The target is Armadillo repeat-containing protein 7 from Mesangiospermae, possibly a single domain of it.

Target sequence: MNTPGEDDGIERLRTTSMFTNSQRQQERTGRYGTSRLQYLQELVNQFQNASENETKEKILANLANFAYDPYNYNFLRQLNVLELFLDCITEPNEKLIEFGVGGICNCCVDPANASIITGAGGIPLIIQCLSSPVRNTVNYALGALYYVCNDSNKEEVLKPEVVDVIKRYAAAEEVSVSFSNLAKAFLDKHLSGNY

Starting nanobody, numbered sequentially like the target: QVQLVESGGGSVQAGGSLRLSCAASGVTSSIIRMGWFRQAPGKQREFVAAIDLEIGLTYYADSVKGRFTITRDNAKNTMYLQMDSLKPEDTAVYYCNAIRRVTDTELERYWGQGTQVTVSS

In silico complex, binder last:
């Protein structure tokens, strides 16, 4: 996932950083950050030029993995990868949907990313993923909604039909305890015990 | 300040199993994600698996899906990676990673020192 330029041996030996944040990390690895931007740009170019579904699927899965690490968040924003993920979840290809919403889920813990996702009309698209037959897609959609939902957009997220779906998932502990717990965590956070 | 200590690495024949552990100490209540990356000699560090500590969601790289399982022990602030059906391609130094929320808008990442895994054919 990470390219070697950003996580070389000096950074790997540290177990703690009291002063490290996104800005300081970028300052310490600036030369390598430019190399990372070029690498990610090439992945985006390859995705856009690919003709075969299997190639698109592999590249998108790789981009979604890069979306896990906050080091990459600014690069992903510069390259419009968040919007690319949103485009992918509207596709008929189930793998592109899964990997796209997985990428959204990976990066939306950051409020700047969440704001871009919601500003691009992402909430109704992520909600549609809750109806997917693929469990990972539903899990990623729930995780994404968990992090993007806030006081300013909660009426859009917490429509009665959406809450009903999530309540049914929360009640499904016989099918999967971890799936049920994810849905319960959503309800606990955003409904504040009103369910 | 977060400290991560990996253990459980070693040598095994192809098809074998290993279990890695990562113990977190320090300011652990604000850690939101923990995971594993790996780096083979001459190759780039790559993502392996992660778990979201707030909602329990797990993530896996395609190359390890179905063979590796990430879990955690909340009581010990410890994360595990069960690695089954190991292949020579899994040979690498495995690094524990943690993501901590410092403020509402700032995330920090931390790395352990790494543990060697060697899979012989």
């Amino acid at each position: 996932m990470n390219t070697p330029g950003e996580d070389d041996g000096i950074e790997r030996l540290r177990t703690t950083s009291m002063f490290t944040n996104s800005q300081r990390q970028q300052e310490r690895t600036g030369r390598y950050g430019t190399s990372r931007l070029q690498y990610l740009q090439e992945l985006v170019n390859q995705f856009q030029n690919a003709s075969e579904n299997e190639t698109k699927e592999k590249i998108l899965a790789n981009l979604a993995n890069f979306a896990y690490d906050p080091y990459n968040y600014n690069f992903l924003r510069q390259l419009n990868v968040l919007e690319l993920f949103l485009d992918c979840i509207t596709e008929p290809n189930e793998k592109l949907i899964e990997f796209g919403v997985g990428g959204i889920c990976n990066c939306c813990v950051d409020p700047a990313n969440a704001s871009i996702i919601t500003g691009a009309g992402g909430i109704p698209l992520i909600i549609q993923c809750l109806s997917s037959p693929v469990r990972n897609t539903v899990n990623y959609a729930l995780g994404a909604l968990y992090y993007v939902c806030n006081d300013s957009n909660k009426e859009e997220v917490l429509k009665p039909e959406v809450v009903d779906v999530i309540k049914r998932y929360a009640a499904a502990e016989e099918v999967s305890v971890s799936f049920s717990n994810l849905a319960k965590a959503f309800l606990d956070k955003h409904l504040s015990g009103n369910y | 300040q977060v400290q991560l200590v990996e253990s459980g690495g070693g040598s095994v024949q192809a098809g074998g199993s290993l279990r890695l552990s990562c113990a977190a100490s320090g300011v652990t209540s604000s850690i939101i994600r923990m995971g594993w990356f790996r780096q083979a000699p001459g190759k780039q560090r790559e993502f392996v698996a992660a778990i979201d500590l707030e909602i329990g969601l797990t993530y896996y790289a395609d190359s390890v899906k179905g063979r590796f399982t990430i879990t955690r022990d909340n009581a010990k602030n410890t994360m595990y990676l069960q690695m089954d059906s190991l292949k020579p391609e899994d040979t690498a130094v495995y690094y524990c990673n943690a993501i901590r929320r410092v403020t509402d808008t700032e995330l920090e990442r931390y790395w352990g020192q790494g543990t060697q895994v060697t899979v012989s054919s």

All structures and binding effects described here are computed, not measured.

Swapping R to Q at position 109, in the binder's CDR3, produces tighter predicted binding than the starting design. R109 forms salt bridges with target D7 and D69 and lies against Y71, whereas Q109 hydrogen bonds to D69. The pose shifts and other hydrogen bonds rearrange, so the gain may not be local. This variant becomes the current lead.

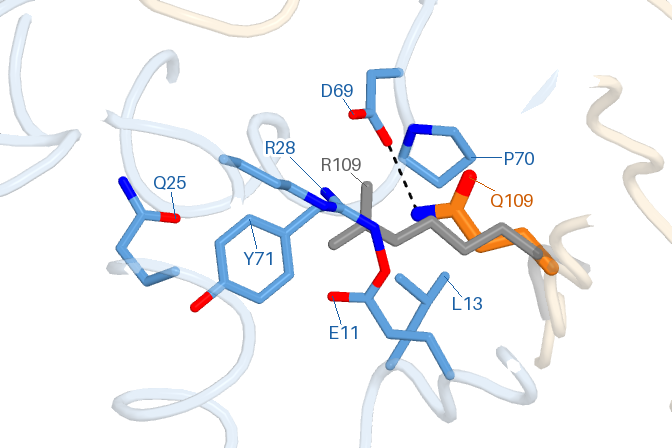
R to Q at binder position 109, with the old side chain gray, the new one orange, and target residues including D69, P70 and Y71 blue. Only one of the repeated predictions is pictured each time, with dashes for its possible hydrogen bonds; some don't hold up in repeat predictions, and the text doesn't count them.

For I to F at CDR3 position 99, the predicted verdict is a greatly impaired binder. Both side chains rest on target Y68 and P70, but the pose moves and binder R101 loses its hydrogen bond to the target V109 backbone. The larger ring may be hard to accommodate in this setting.

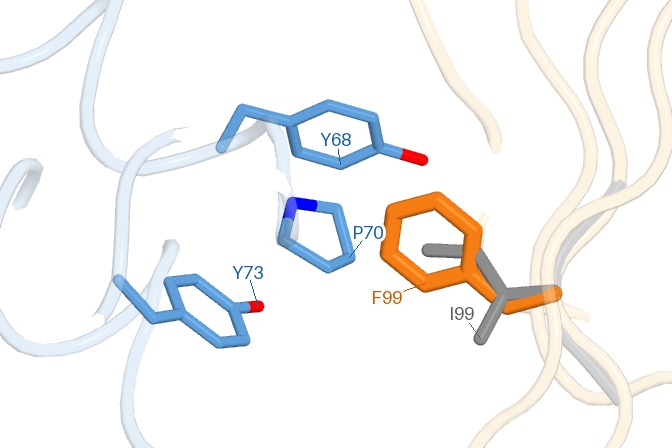
I to F at position 99 near target Y68 and P70, with the old binder laid onto the new pose.

After I to V at position 55, Y to V at 59 and E to D at 106, the binder likely binds as before. In CDR2, V55 keeps target Y146 and L182 and adds A185, while V59 only grazes the N106 and Y140 that tyrosine covered. CDR3 position 106 loses its salt bridge to target R14. Gains and losses may cancel, and the swaps are not kept.

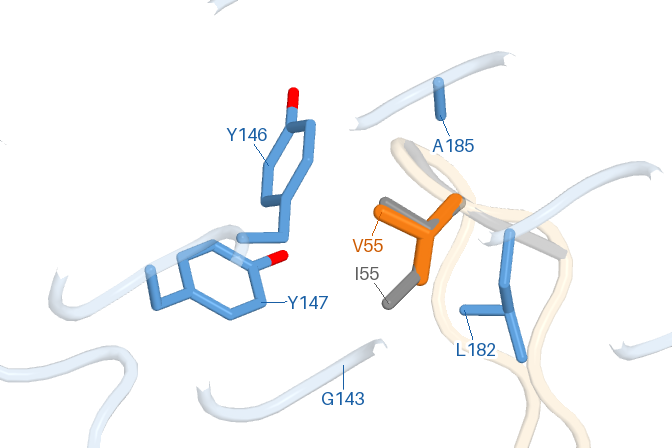
I to V at position 55, with target Y146, L182 and A185.

With R to T at position 33, Y to W at 59 and Y to I at 110, the binder's predicted hold is far weaker. In CDR1, T33 still touches target Y68 but lacks arginine's hydrogen bonds to the C105 and N106 backbone, a plausible but unisolated cause. W59 still meets target N106 and Y140, and binder position 110 has no stable contact either way.

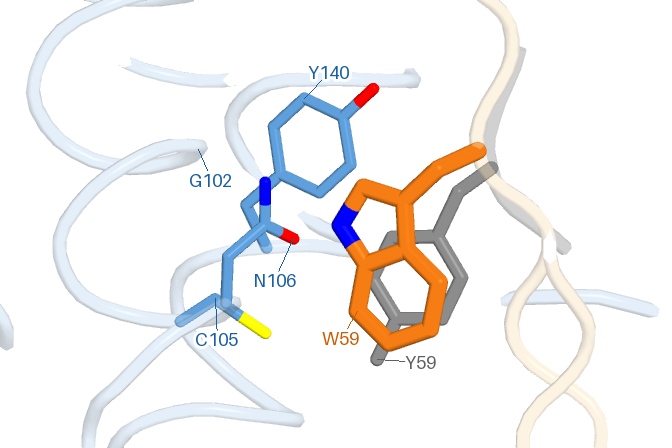
Y to W at position 59, with target C105, N106 and Y140.

The next round, R to V at CDR3 position 101, produces predicted binding equivalent to the current lead's. The hydrogen bond to the target V109 backbone disappears, while binder I32 and I55 gain contacts with target V109 and A185. That bond therefore seems dispensable, and its loss alone is unlikely to explain the earlier F99 result. The current lead stays.

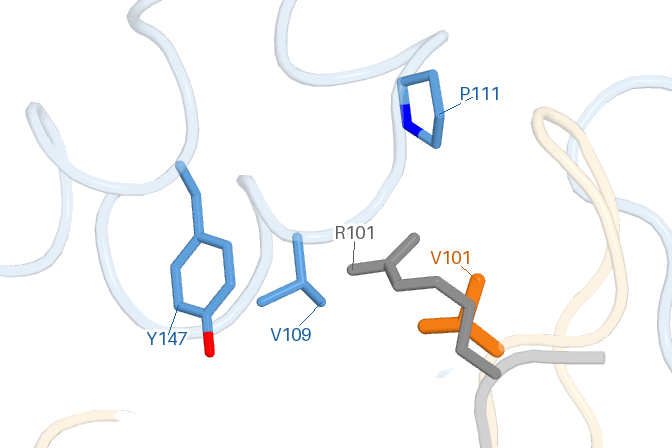
R to V at position 101, with target V109 and P111.

For I to Y at position 99, the computed verdict is a much poorer binder. Tyrosine touches target P70 and V109 but leaves Y68. The pose shifts, and binder E54 and R101 lose interactions with target Y146 and V109. Both aromatic rings tried here appear to disturb how this lead sits.

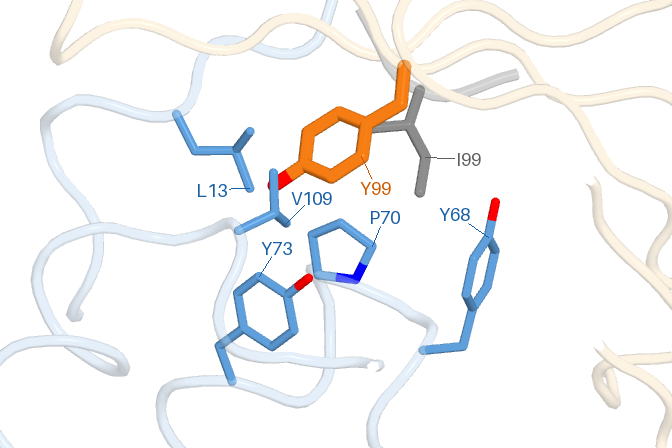
I to Y at position 99, with target Y68, P70 and V109.

After R to I at position 33, D to Q at 52 and E to H at 108, the binder likely binds far more loosely. I33 lies against target Y68 and V109, but its side chain cannot hydrogen bond to the C105 and N106 backbone. In CDR2, Q52 retains the bond to target Y147, while CDR3 position 108 trades a salt bridge with target R12 for contact with R14. Suspicion again falls on removing R33, though any of the swaps could contribute.

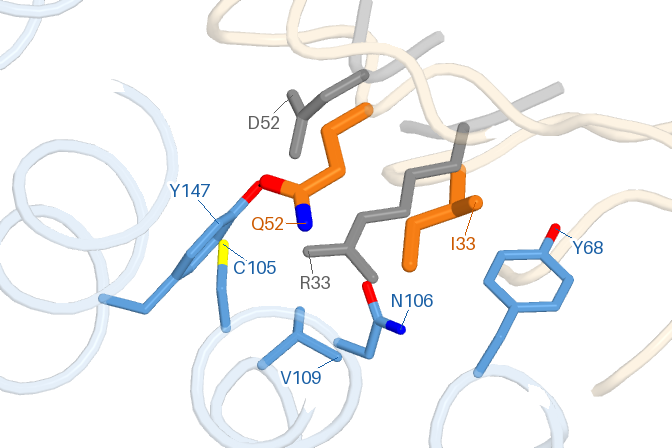
R to I at position 33 and D to Q at 52, with target C105, N106 and Y147.

In the variant with Y to W at position 59, D to F at 104 and T to L at 105, the modelled hold is far weaker. No reliable pose emerges, so the new contacts are unknown. Previously, binder Y59 lay against target C105, N106 and Y140, and the two CDR3 residues only brushed P111. Added bulk is a possible cause.

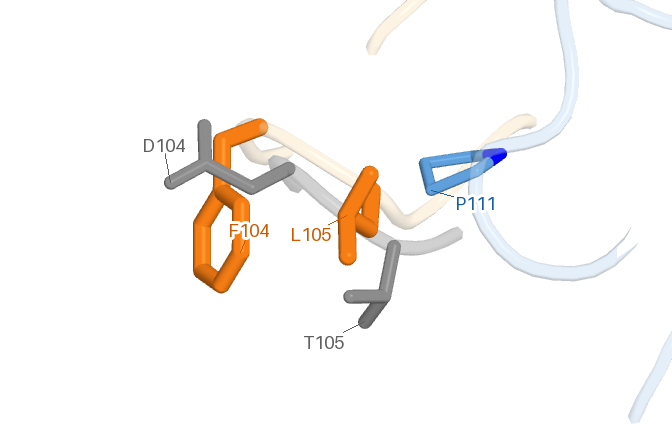
D to F at position 104 and T to L at 105 near target P111, with the variant laid onto the earlier pose.

Combining R to M at position 101, L to F at 107 and Y to N at 110 produces about the same predicted binding as the current lead. Where leucine made only glancing contact, F107 settles against target P70, Y73, V109 and D110 and forms a backbone hydrogen bond with L13. M101 loses the bond to target V109, and N110 skims G9 and I10. The broader contact brings no net gain, and the swaps are dropped.

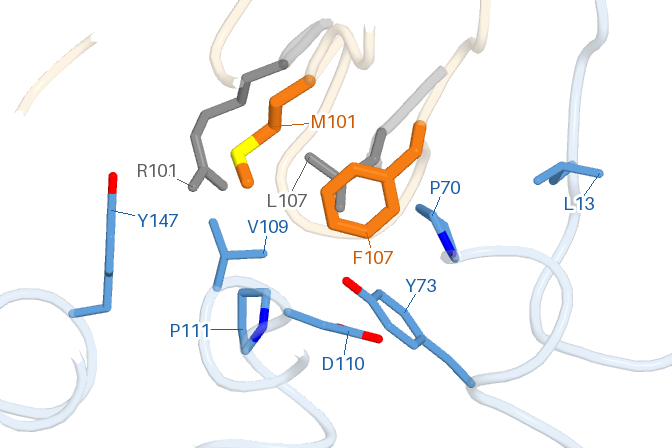
L to F at position 107 and R to M at 101, with target P70, Y73 and V109.

For Y to I at position 59, I to F at 99 and R to V at 101, the predicted verdict is an improved binder. Position 59 moves from target C105, N106 and Y140 to Y68, which F99 also touches along with P70. V101 has no lasting contact, and binder I55 and L57 gain target A185 and L182. Since F99 alone is far worse and V101 alone is neutral, the benefit probably depends on I59 or on the combination. All three enter the current lead.

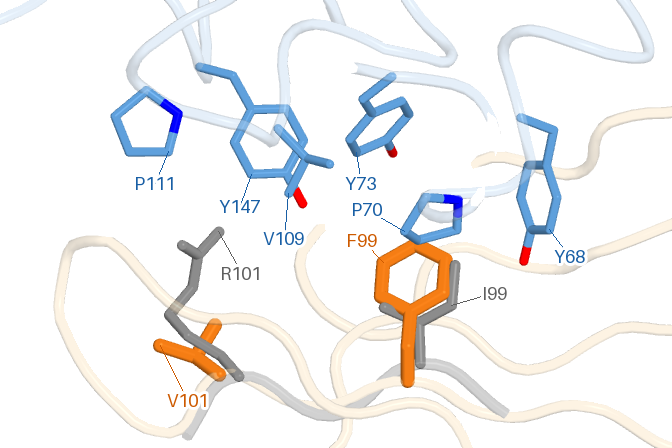
I to F at position 99 and R to V at 101, with target Y68, P70 and V109.

After E to Y at position 106, L to I at 107 and E to G at 108, the binder likely binds much more loosely. In the current lead, L107 rests on target P70 and the glutamates only brush L13, R14 and T16. The variant has no dependable pose, so contacts cannot explain the loss.

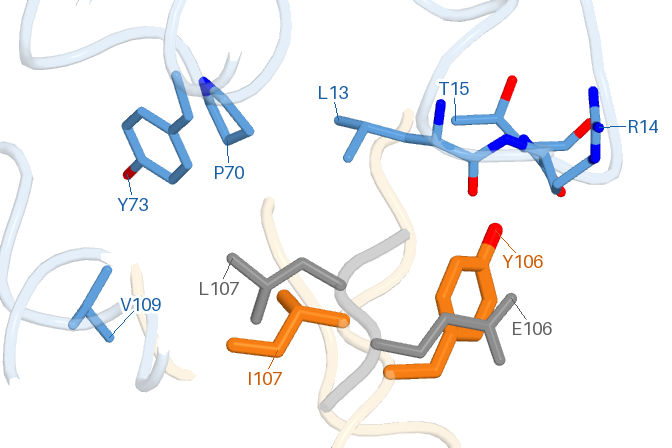
E to Y at position 106 and L to I at 107 near target R14 and P70, with the variant laid onto the earlier pose.

With F to L at position 99, L to G at 107 and Q to P at 109, the binder's computed hold is far weaker. L99 loses target Y68, G107 leaves P70, and P109 cannot donate glutamine's hydrogen bond to D69. The pose shifts, and thinner coverage of this patch probably contributes. The current lead is unchanged.

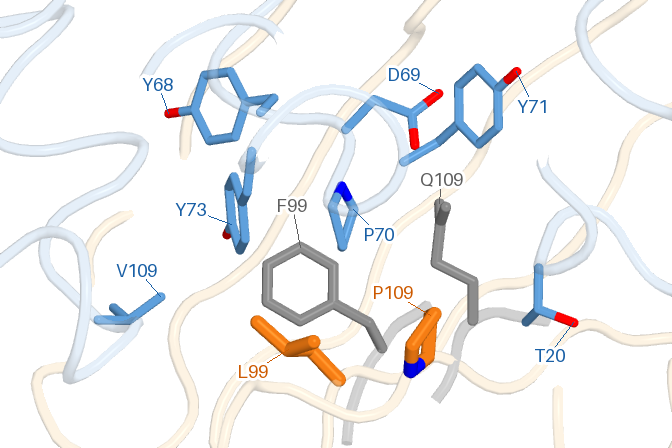
Q to P at position 109 and F to L at 99, with target Y68, D69 and P70.

Swapping V to G at position 102, T to S at 105 and L to V at 107 produces tighter predicted binding than the current lead. Unlike threonine, which had no stable contact, S105 hydrogen bonds to target D110 and the A112 backbone. G102 now grazes P111, V107 stays on P70, and binder V101 reaches D110. Smaller residues may let CDR3 settle closer, although none is tested alone. The set is carried forward.

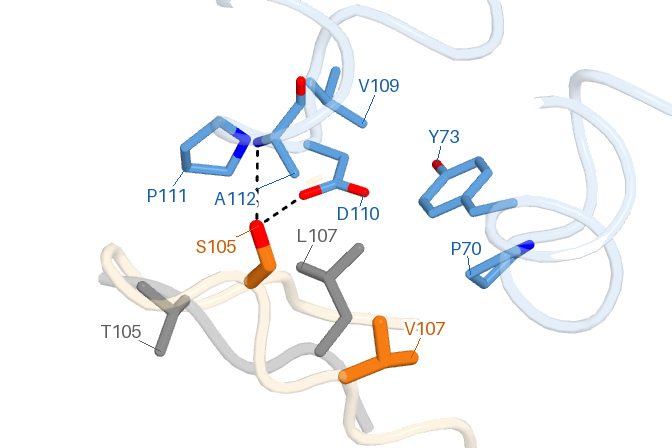
L to V at position 107 and T to S at 105, with target P70, D110 and A112.

For I to Y at position 59, F to Y at 99 and T to S at 103, the predicted verdict is an impaired binder. Y59 leaves target Y68 for C105 and Y140, Y99 gains a hydrogen bond to the Y68 backbone but loses V109, and position 103 still just brushes P111. Binder Q44 and I55 also lose interactions with target R36 and A185. The new bond apparently does not offset the losses, and the current lead stands.

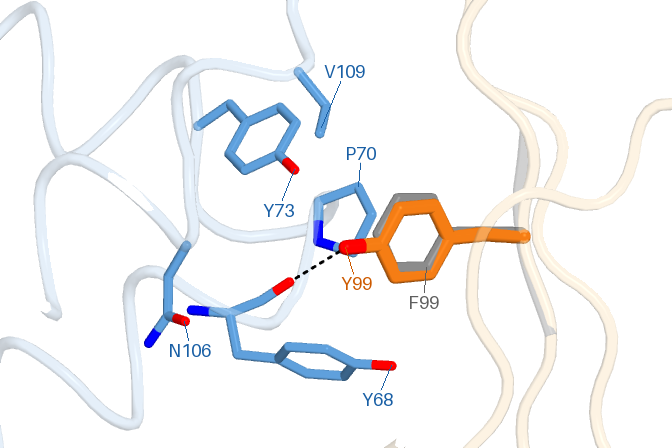
F to Y at position 99, with target Y68, P70 and V109.

After D to S at position 52, the binder likely binds far more loosely. Serine keeps the hydrogen bond to target Y147 but no longer lies against that residue, and binder E54 stops packing against Y146. Aspartate's extra reach or charge may seat CDR2 against these tyrosines.

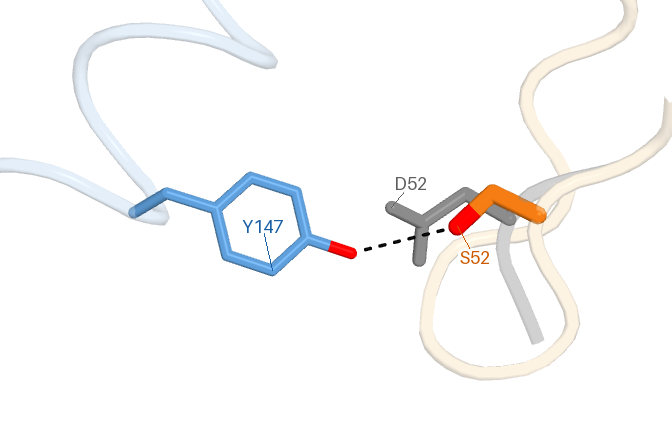
D to S at position 52, with target Y147.

The best design overall comes from round 13 and is predicted to bind far better than the start, with a confidently modelled interface. It carries I59, F99, V101, G102, S105, V107 and Q109.

Final sequence: QVQLVESGGGSVQAGGSLRLSCAASGVTSSIIRMGWFRQAPGKQREFVAAIDLEIGLTIYADSVKGRFTITRDNAKNTMYLQMDSLKPEDTAVYYCNAFRVGTDSEVEQYWGQGTQVTVSS

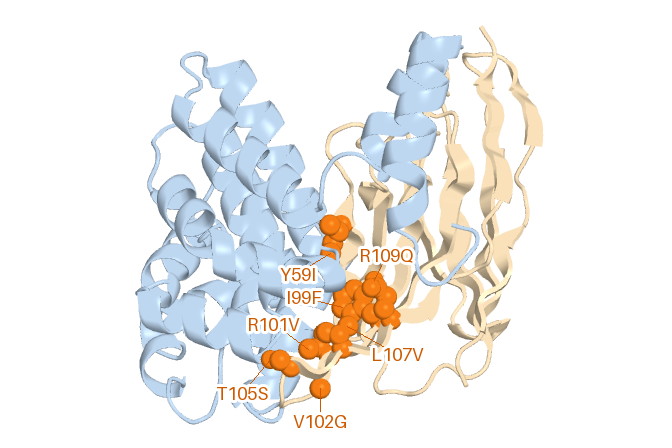
The final complex, with the target pale blue, the binder pale orange and side chains that differ from the start as orange spheres.

The predictions favor nonpolar cover over target Y68 and P70, supplied by binder F37, F47, A50, I59, F99 and V107, with F99 favored only alongside I59 and V101. Around that patch, they favor Q109 bonding to target D69, R33 reaching the C105 and N106 backbone, and a compact CDR3 tip with S105 bonding to D110 and A112. In CDR2, they favor D52 against target Y147, with E54 and the nonpolar I55 retained beside Y146.

They disfavor serine at binder position 52 and tyrosine at 99. On the less direct evidence of combined swaps, they also disfavor replacing R33, tryptophan at 59, bulky residues at 104 to 106, and glycine at 107 together with proline at 109.